# A minibinder against bacterial cytidine deaminase

The starting design is a 63-residue minibinder that lays its β-sheet across a helix near the N-terminus of a bacterial cytidine deaminase. Every structure and binding verdict here comes from computational prediction rather than measurement.

Target: MASEFEELWRTAWQVRANAYVPYSNYPVGAALLSSDGKFWSGCNVENVSFGLTMCAERNAIFQMVAGGSQSIRSVVLATKDGATPCGACRQVLAEFAESPDMVIVCGSEDGQYSEFTMEALFPDGFSSQAVGRTDDPAGESY

Starting binder: QEFNGYPYEAEYDNGFLIIEAQGTRFLYDLELKIYSANLSESQKRYFFELKDKLVEKILKEEQ

Predicted starting complex, target first:
């Protein structure tokens, strides 16, 4: 945990500084450690049409997938007050979670944090198994 | 090592200062000047004072 968490923590706070949040003034940074040991990051990017706003978690996942990784081992989120992901972002995280035990750390500006597993945040979430995949499953359903 | 009556262990590597004391792990990033720890109010004074002291020592040794 020490070396991976330290780097994820730094990465999430670093990328948060670049957030584009002129409407909410609520910057969020997200750092991912993919199952292959690579680090990815993203921050929220708002739009005047609020339906086009993209959360930090999803932006980080887009970078991860574009970089060739499709499985998340752990996540750190950096916000003012330690907010947990919204429901839409929980669904997107669940799609790529390595397992129900994927760790999500929600850190706040005062250095405090909460830890959750993907299953704790999204216990009866909508899964790819529910809609039927056309290829062999990569892992077990939630 | 001891600070204000409590033993502690500290490590500095790659810009991260890690302090372990009172059953708590305190991480400080010298570059971003942010920290990570779940602290009670009384622990905040202990760790912030110790961190400031250790950061000062680190910065002097790096000159």
């Amino acid at each position: 945990m020490a070396s991976e968490f330290e780097e994820l923590w730094r990465t999430a706070w670093q990328v948060r500084a670049n957030a584009y949040v002129p409407y909410s003034n609520y910057p969020v940074g997200a750092a991912l450690l993919s199952s292959d040991g690579k680090f990815w990051s993203g921050c929220n990017v708002e739009n005047v049409s609020f339906g086009l706003t993209m959360c930090a978690e999803r932006n980080a996942i887009f970078q991860m997938v574009a970089g060739g990784s499709q499985s998340i081992r752990s996540v750190v989120l950096a916000t003012k007050d330690g907010a947990t992901p919204c429901g839409a972002c929980r669904q997107v995280l669940a799609e790529f979670a390595e397992s129900p035990d994927m760790v999500i750390v929600c850190g706040s500006e005062d250095g405090q944090y909460s830890e959750f597993t993907m299953e704790a945040l999204f216990p009866d979430g909508f899964s790819s198994q529910a809609v039927g995949r056309t290829d062999d499953p990569a892992g077990e359903s939630y | 090592q001891e600070f204000n009556g409590y033993p502690y262990e500290a490590e500095y590597d790659n810009g991260f200062l890690i302090i372990e004391a009172q059953g708590t792990r305190f991480l400080y990033d010298l570059e971003l000047k942010i920290y990570s720890a779940n602290l009670s109010e009384s622990q905040k004074r202990y760790f912030f004072e110790l961190k400031d002291k250790l950061v000062e020592k680190i910065l002097k040794e790096e000159q």

Binder residues F16, I18, L27, L32, I34 and S36 cover the target helix from F5 to Q14, while R25 and D29 form salt bridges with the target's E6 and R10. Binder residues 35 to 38 run alongside a second target segment, D110 to Y113. Each design below mutates the best one so far, called the parent.

## The sheet and its edge

The first design combines F16Y, Y35H and A37V, and the modelled interface deteriorates. In the parent, F16 rests on the target's E6 and R10, Y35 hydrogen bonds to the D110 backbone, and A37 pairs backbone to backbone with G111. Histidine has less reach than tyrosine and valine might crowd that pairing, but the variant has no reliable placement to check this against.

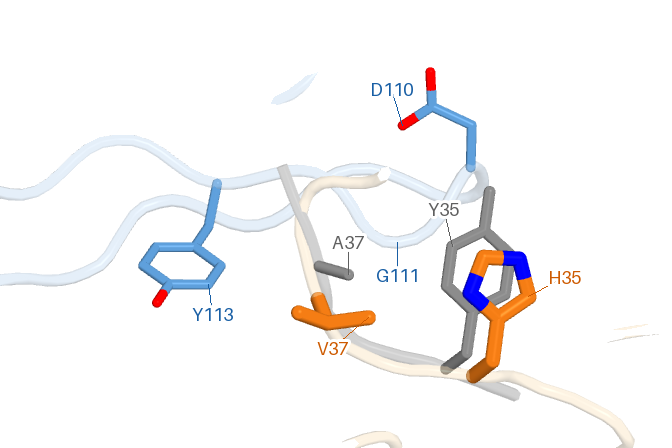
Y35H and A37V near target D110, G111 and Y113, with old side chains gray, new ones orange and target residues blue. Dashes in these pictures mark polar contacts in a single prediction; the discussion ignores those that don't recur across predictions.

F16H, E31T and S36V together are predicted to be damaging. Histidine offers less nonpolar surface than F16, binder E31 only grazes the target's R10 and Q14, and valine adds a branch where S36 meets F5 and W9. The resulting pose is too uncertain to single out a cause.

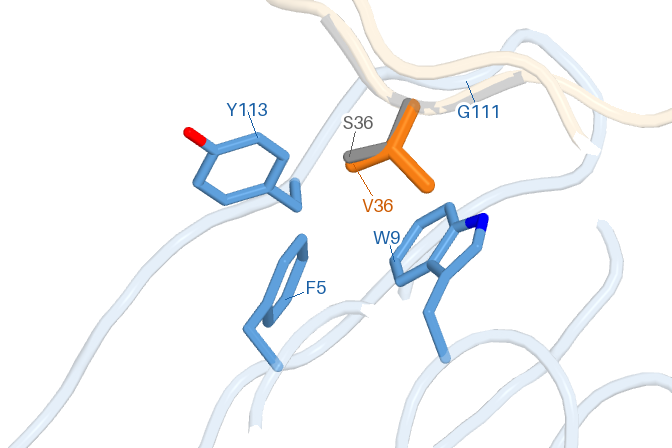
S36V laid onto the parent's pose, with target F5, W9, G111 and Y113.

L27E alone is predicted to destabilize the complex, and no dependable binding mode remains. L27, on strand 3, lies against the target's E6 and W9. Glutamate there would put a negative charge beside an acid and an aromatic ring, a likely reason for the loss.

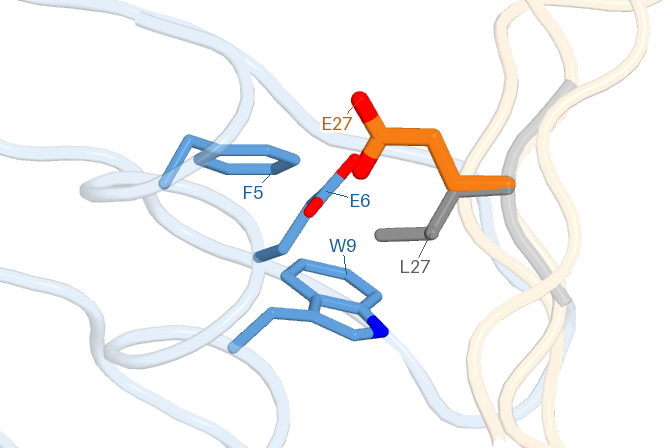
L27E laid onto the parent's pose, with target F5, E6 and W9.

With I34L, Y35L and S36D, all on strand 4, the modelled interaction gets weaker. The mutations reshape the contact with the target's W13, remove the hydroxyl available to D110, and bring a carboxylate toward F5 and W9. Burying that charge looks costly, though the model cannot settle on an arrangement.

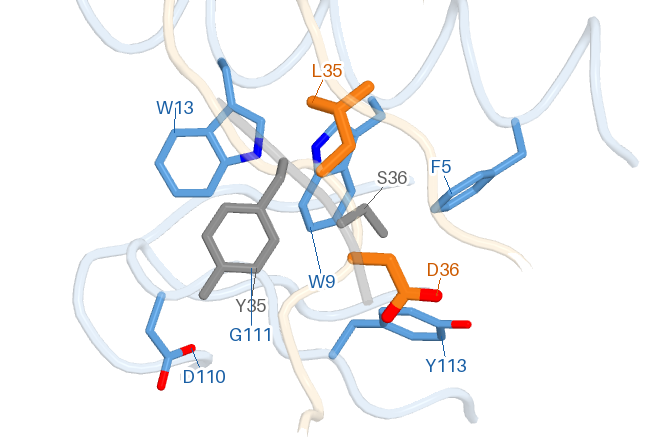
Y35L and S36D laid onto the parent's pose, with target F5, W9, W13, D110, G111 and Y113.

## Salt bridges and helix contacts

The combination R25D, D29E and A37V is computed to be unfavorable. Aspartate at 25 would turn an attraction to the target's E6 into repulsion. D29E keeps the charge facing R10 but lengthens the side chain, and A37V adds bulk by G111. Without a trustworthy pose, their effects stay entangled.

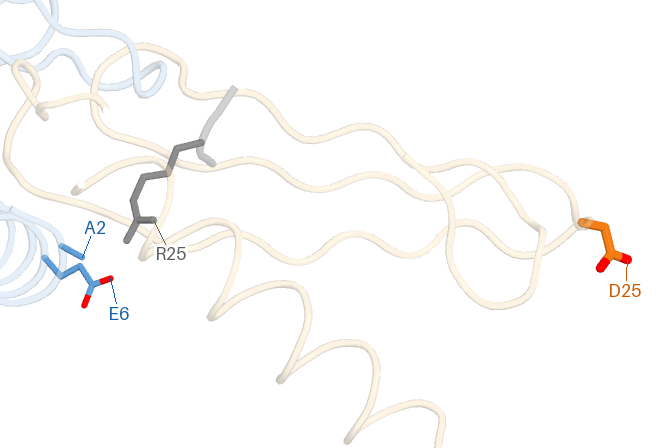
R25D laid onto the parent's pose, with target A2 and E6.

The modelled interface also deteriorates with R25L, I34V and Y35E, leaving the binder's position unresolved. Leucine cannot form the salt bridge to the target's E6, valine offers W13 less surface, and glutamate sits where tyrosine meets the acidic D110. Any of these could contribute.

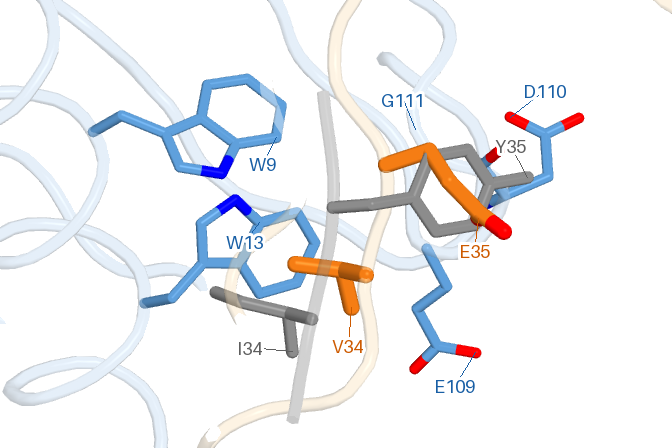
Y35E and I34V, with target W9, W13, E109, D110 and G111.

F16W, L32E and I34M are predicted to be damaging as a set. Tryptophan needs more room over the target's E6 and R10, glutamate replaces a leucine touching R10, W13 and Q14, and methionine makes the side chain beside W13 more flexible. Poorer nonpolar packing is plausible, but no credible complex emerges to show it.

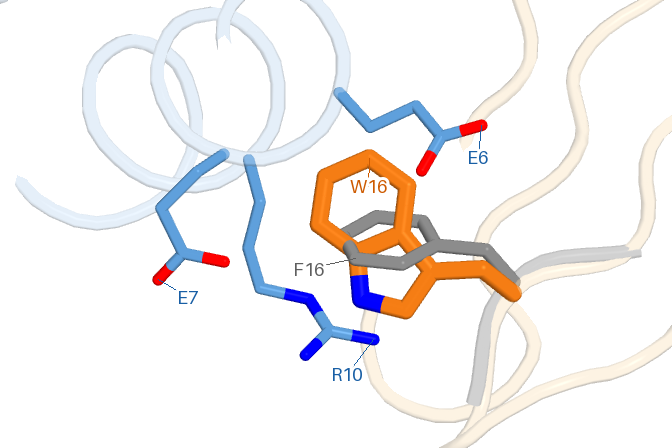
F16W laid onto the parent's pose, with target E6, E7 and R10.

## Between the target's helix and strand

With N14R, S36L and A37G, the modelled interaction gets much stronger, and this design becomes the parent. R14 keeps the backbone hydrogen bond to the target's R10 and adds a salt bridge with E7. Where serine touches only F5 and W9, L36 also reaches E6 and Y113, apparently filling the space between helix and strand. G37 preserves the backbone pairing with G111.

Elsewhere, binder I18 gains contact with M1 and A2, and F16 shifts from E6 to E7. L32 loses R10, and Y35 loses its hydrogen bond to D110. The three mutations arrive together, so none can claim the gain alone.

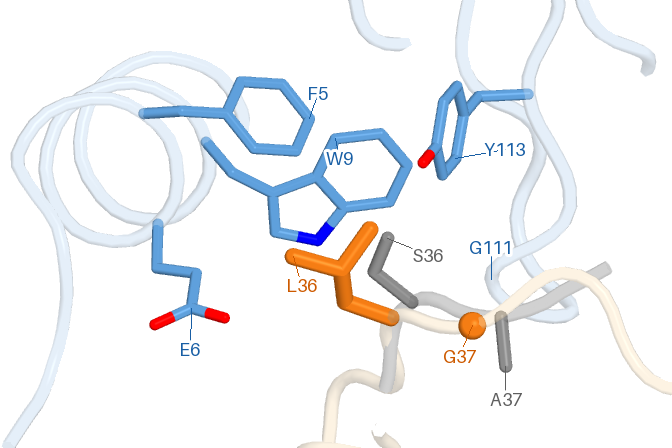
S36L and A37G, with target F5, E6, W9, G111 and Y113.

F16V, D29A and L36K are predicted to destabilize the complex severely, with no convincing pose left. Valine shrinks the cover over the target's A2, E7 and R10, alanine removes a salt bridge to R10, and lysine brings a charge into the largely aromatic surroundings of L36.

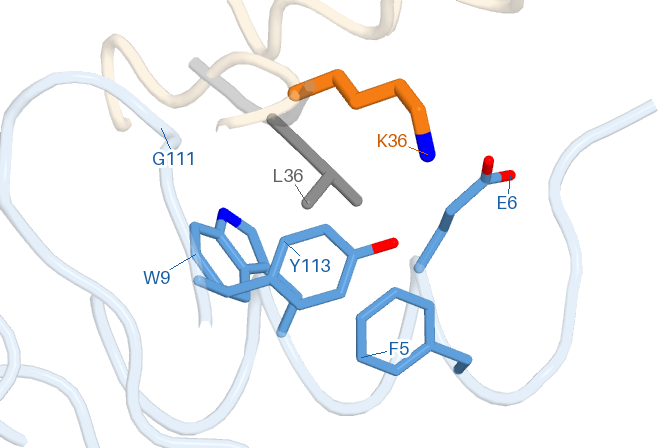
L36K laid onto the parent's pose, with target F5, E6, W9, G111 and Y113.

L36T by itself is computed to be unfavorable. Threonine still touches the target's W9 and adds a hydrogen bond to the G111 backbone, but gives up F5, E6 and Y113. Binder E31 gains a salt bridge with R10, while I18 and R25 lose contacts at the target's N-terminus. The new polar interactions apparently do not repay the loss of leucine's packing.

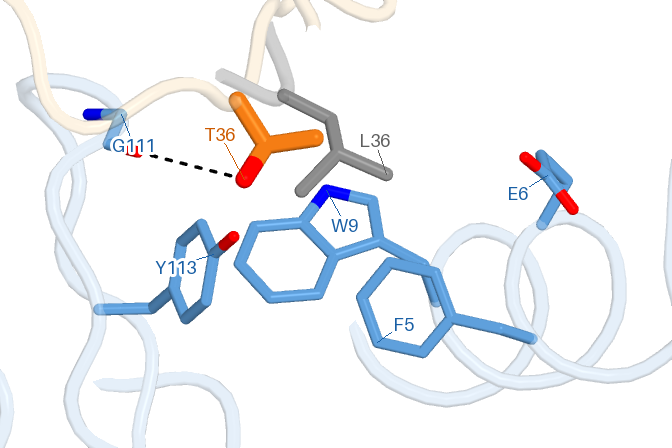
L36T, with target F5, E6, W9, G111 and Y113.

The single mutation Y35P is predicted to be advantageous and is carried forward. Proline retains the backbone hydrogen bond to the target's W9 and the contact with D110, and adds G111. Binder L32 and I34 gain packing against W13 and W9 respectively, and D13 reaches M1. The ring may hold this edge of the sheet in a shape that suits the target.

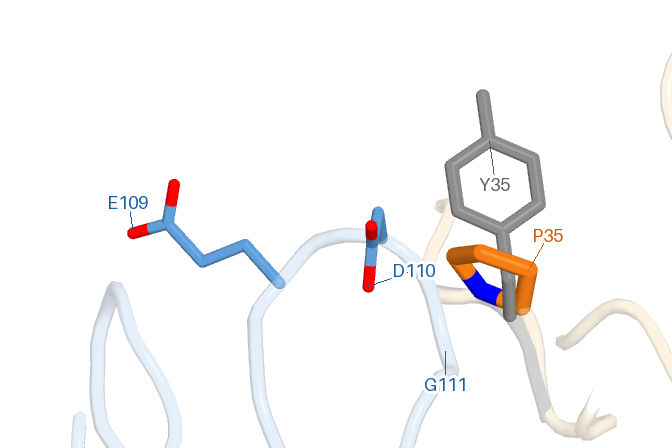
Y35P, with target E109, D110 and G111.

## Across the helix face

F16Y, R25E and L36S make the modelled interaction far weaker, and the docking becomes unreliable. Tyrosine adds a hydroxyl near the target's A2 and R10. Glutamate would repel E6 and cannot replace arginine's hydrogen bond to the M1 backbone, while serine would leave much of leucine's space empty.

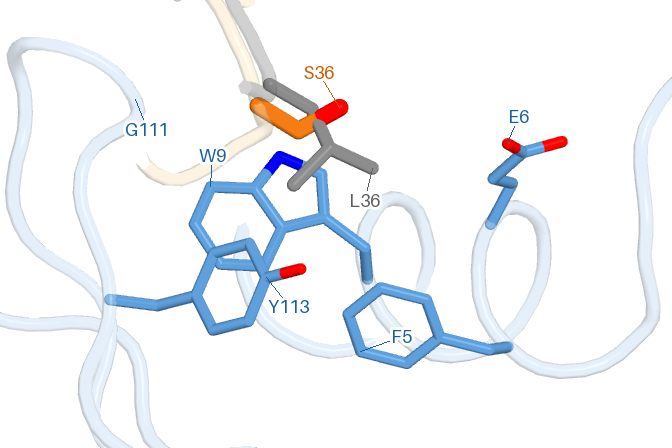
L36S laid onto the parent's pose, with target F5, E6, W9, G111 and Y113.

R14I, D29I and L32Y are computed to be highly unfavorable. The isoleucines cannot make the salt bridges to the target's E7 and R10, and tyrosine puts a larger ring against W13 and Q14. Losing both charge pairs may explain much of this, although the variant's geometry is uncertain.

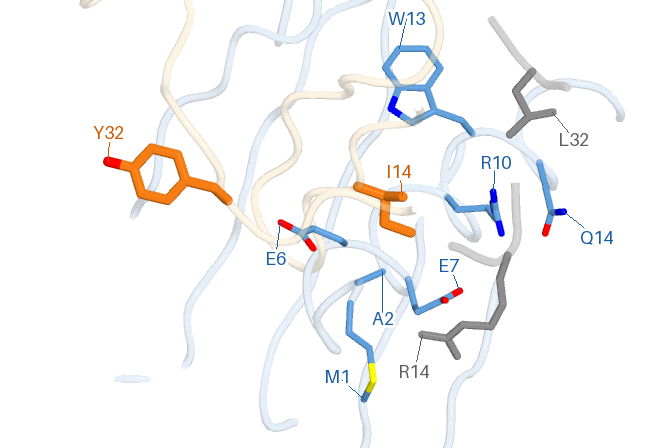
L32Y and R14I laid onto the parent's pose, with target M1, A2, E6, E7, R10, W13 and Q14.

On its own, L27M is predicted to be damaging. Methionine touches the target's E6 just as leucine does, so the local contacts do not explain the outcome. Further away, binder P35 picks up E109, while E11, D13 and F16 lose contacts with M1 and A2.

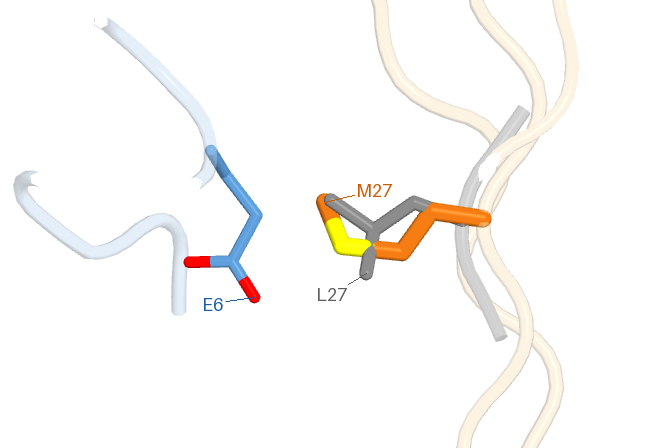
L27M, with target E6.

## The loops and the outer contacts

With E11F, L32Y and G37L, the modelled interface deteriorates sharply and loses any well-defined pose. Phenylalanine cannot replace the side-chain hydrogen bond from binder E11 to the target's M1 backbone. Tyrosine adds bulk by W13 and Q14, and leucine could obstruct the close backbone approach to G111.

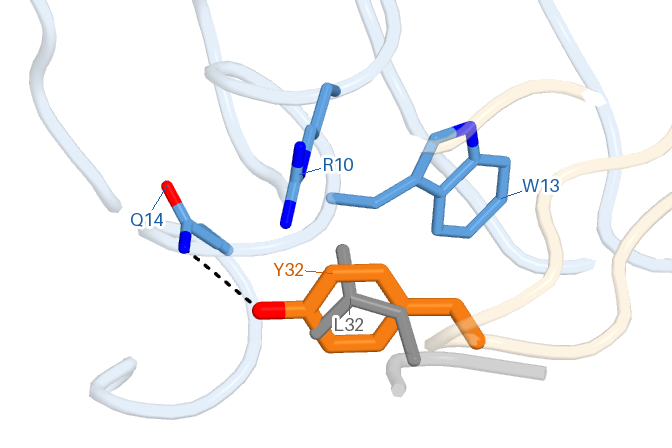
L32Y, with target R10, W13 and Q14.

R14F, F16R and N38F are predicted to be very damaging. Phenylalanine at 14 forfeits the salt bridge to the target's E7, arginine at 16 brings positive charge next to R10, and phenylalanine at 38 lacks the amide that bonds to the Y113 backbone. These are expectations from the parent, since the variant cannot be placed with confidence.

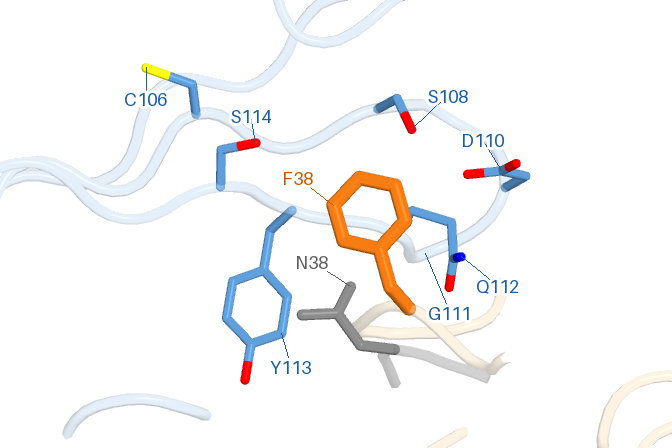
N38F laid onto the parent's pose, with target C106, S108, D110, G111, Q112, Y113 and S114.

## Strands 3 and 4 and the binder's helix

The modelled interaction gets much weaker with I34G, P35Y and L36T, and no clear binding mode survives. Glycine removes the side chain lying on the target's W9 and W13 and may loosen the strand. The other two mutations undo the proline and repeat the threonine, both directions already disfavored in single-mutation comparisons.

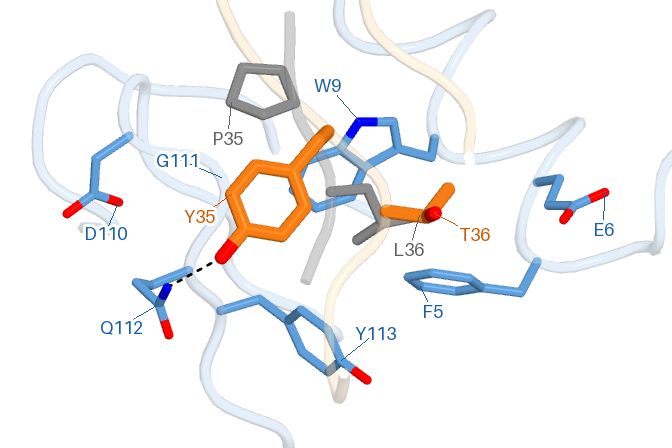
L36T and P35Y, with target F5, E6, W9, D110, G111, Q112 and Y113.

L27M, Y46F and F48D together are predicted to stabilize the complex, and all three are kept. M27 again touches the target's E6, and binder F16 regains contact with it. Positions 46 and 48 lie in the binder's helix: F48 only brushes D110, and neither new residue contacts the target consistently. Since L27M alone is unfavorable in the same parent, one or both helix mutations seem to make the difference, by a route the contacts do not reveal.

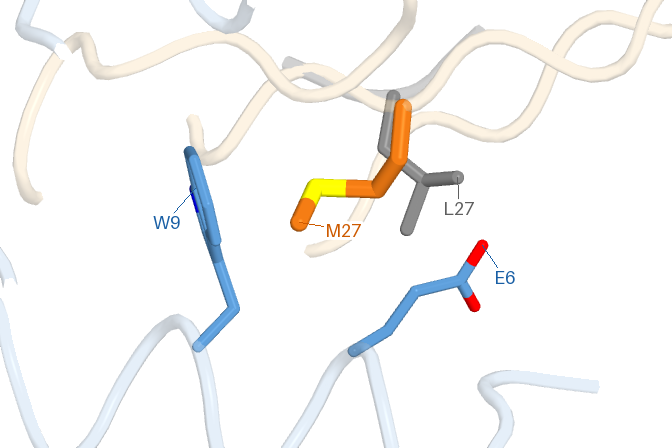
L27M, with target E6 and W9.

## What this target asks of a binder

That last design is the best overall, with a confidently modelled interface and predicted binding far better than the start. It carries N14R, L27M, Y35P, S36L, A37G, Y46F and F48D.

Final binder: QEFNGYPYEAEYDRGFLIIEAQGTRFMYDLELKIPLGNLSESQKRFFDELKDKLVEKILKEEQ

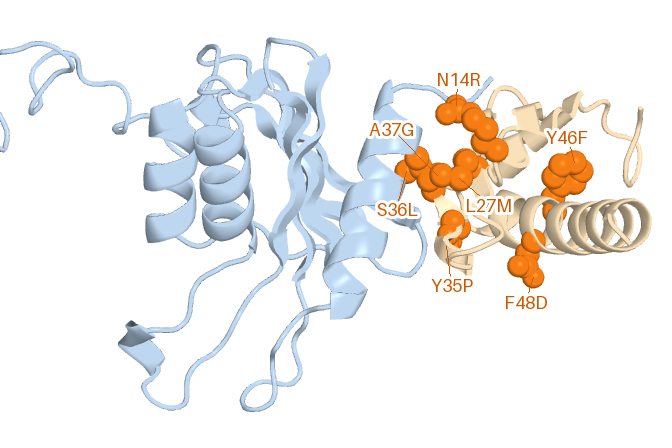
The final complex, with the target pale blue, the binder pale orange and side chains that differ from the start as orange spheres.

The predictions favor nonpolar cover along the target helix. Binder L36 spans F5, E6, W9 and Y113, and does better than threonine in a direct comparison. I34 and L32 cover W9 and W13, F16 and I18 extend the cover toward the N-terminus, and position 27 suits leucine or methionine, depending on the rest of the sequence.

Around this core, the favored designs match the target's charges, with R14 facing E7, R25 facing E6 and D29 facing R10. At the sheet's edge, they have proline at 35, a small residue at 37 pairing with G111, and N38 bonding to the Y113 backbone.

The predictions argue against an acid at 27, polar or charged residues at 36, disrupted salt bridges, and extra bulk at 32 or 37. Only the warnings about glutamate at 27 and threonine at 36 rest on single mutations; the others are inferred from combinations.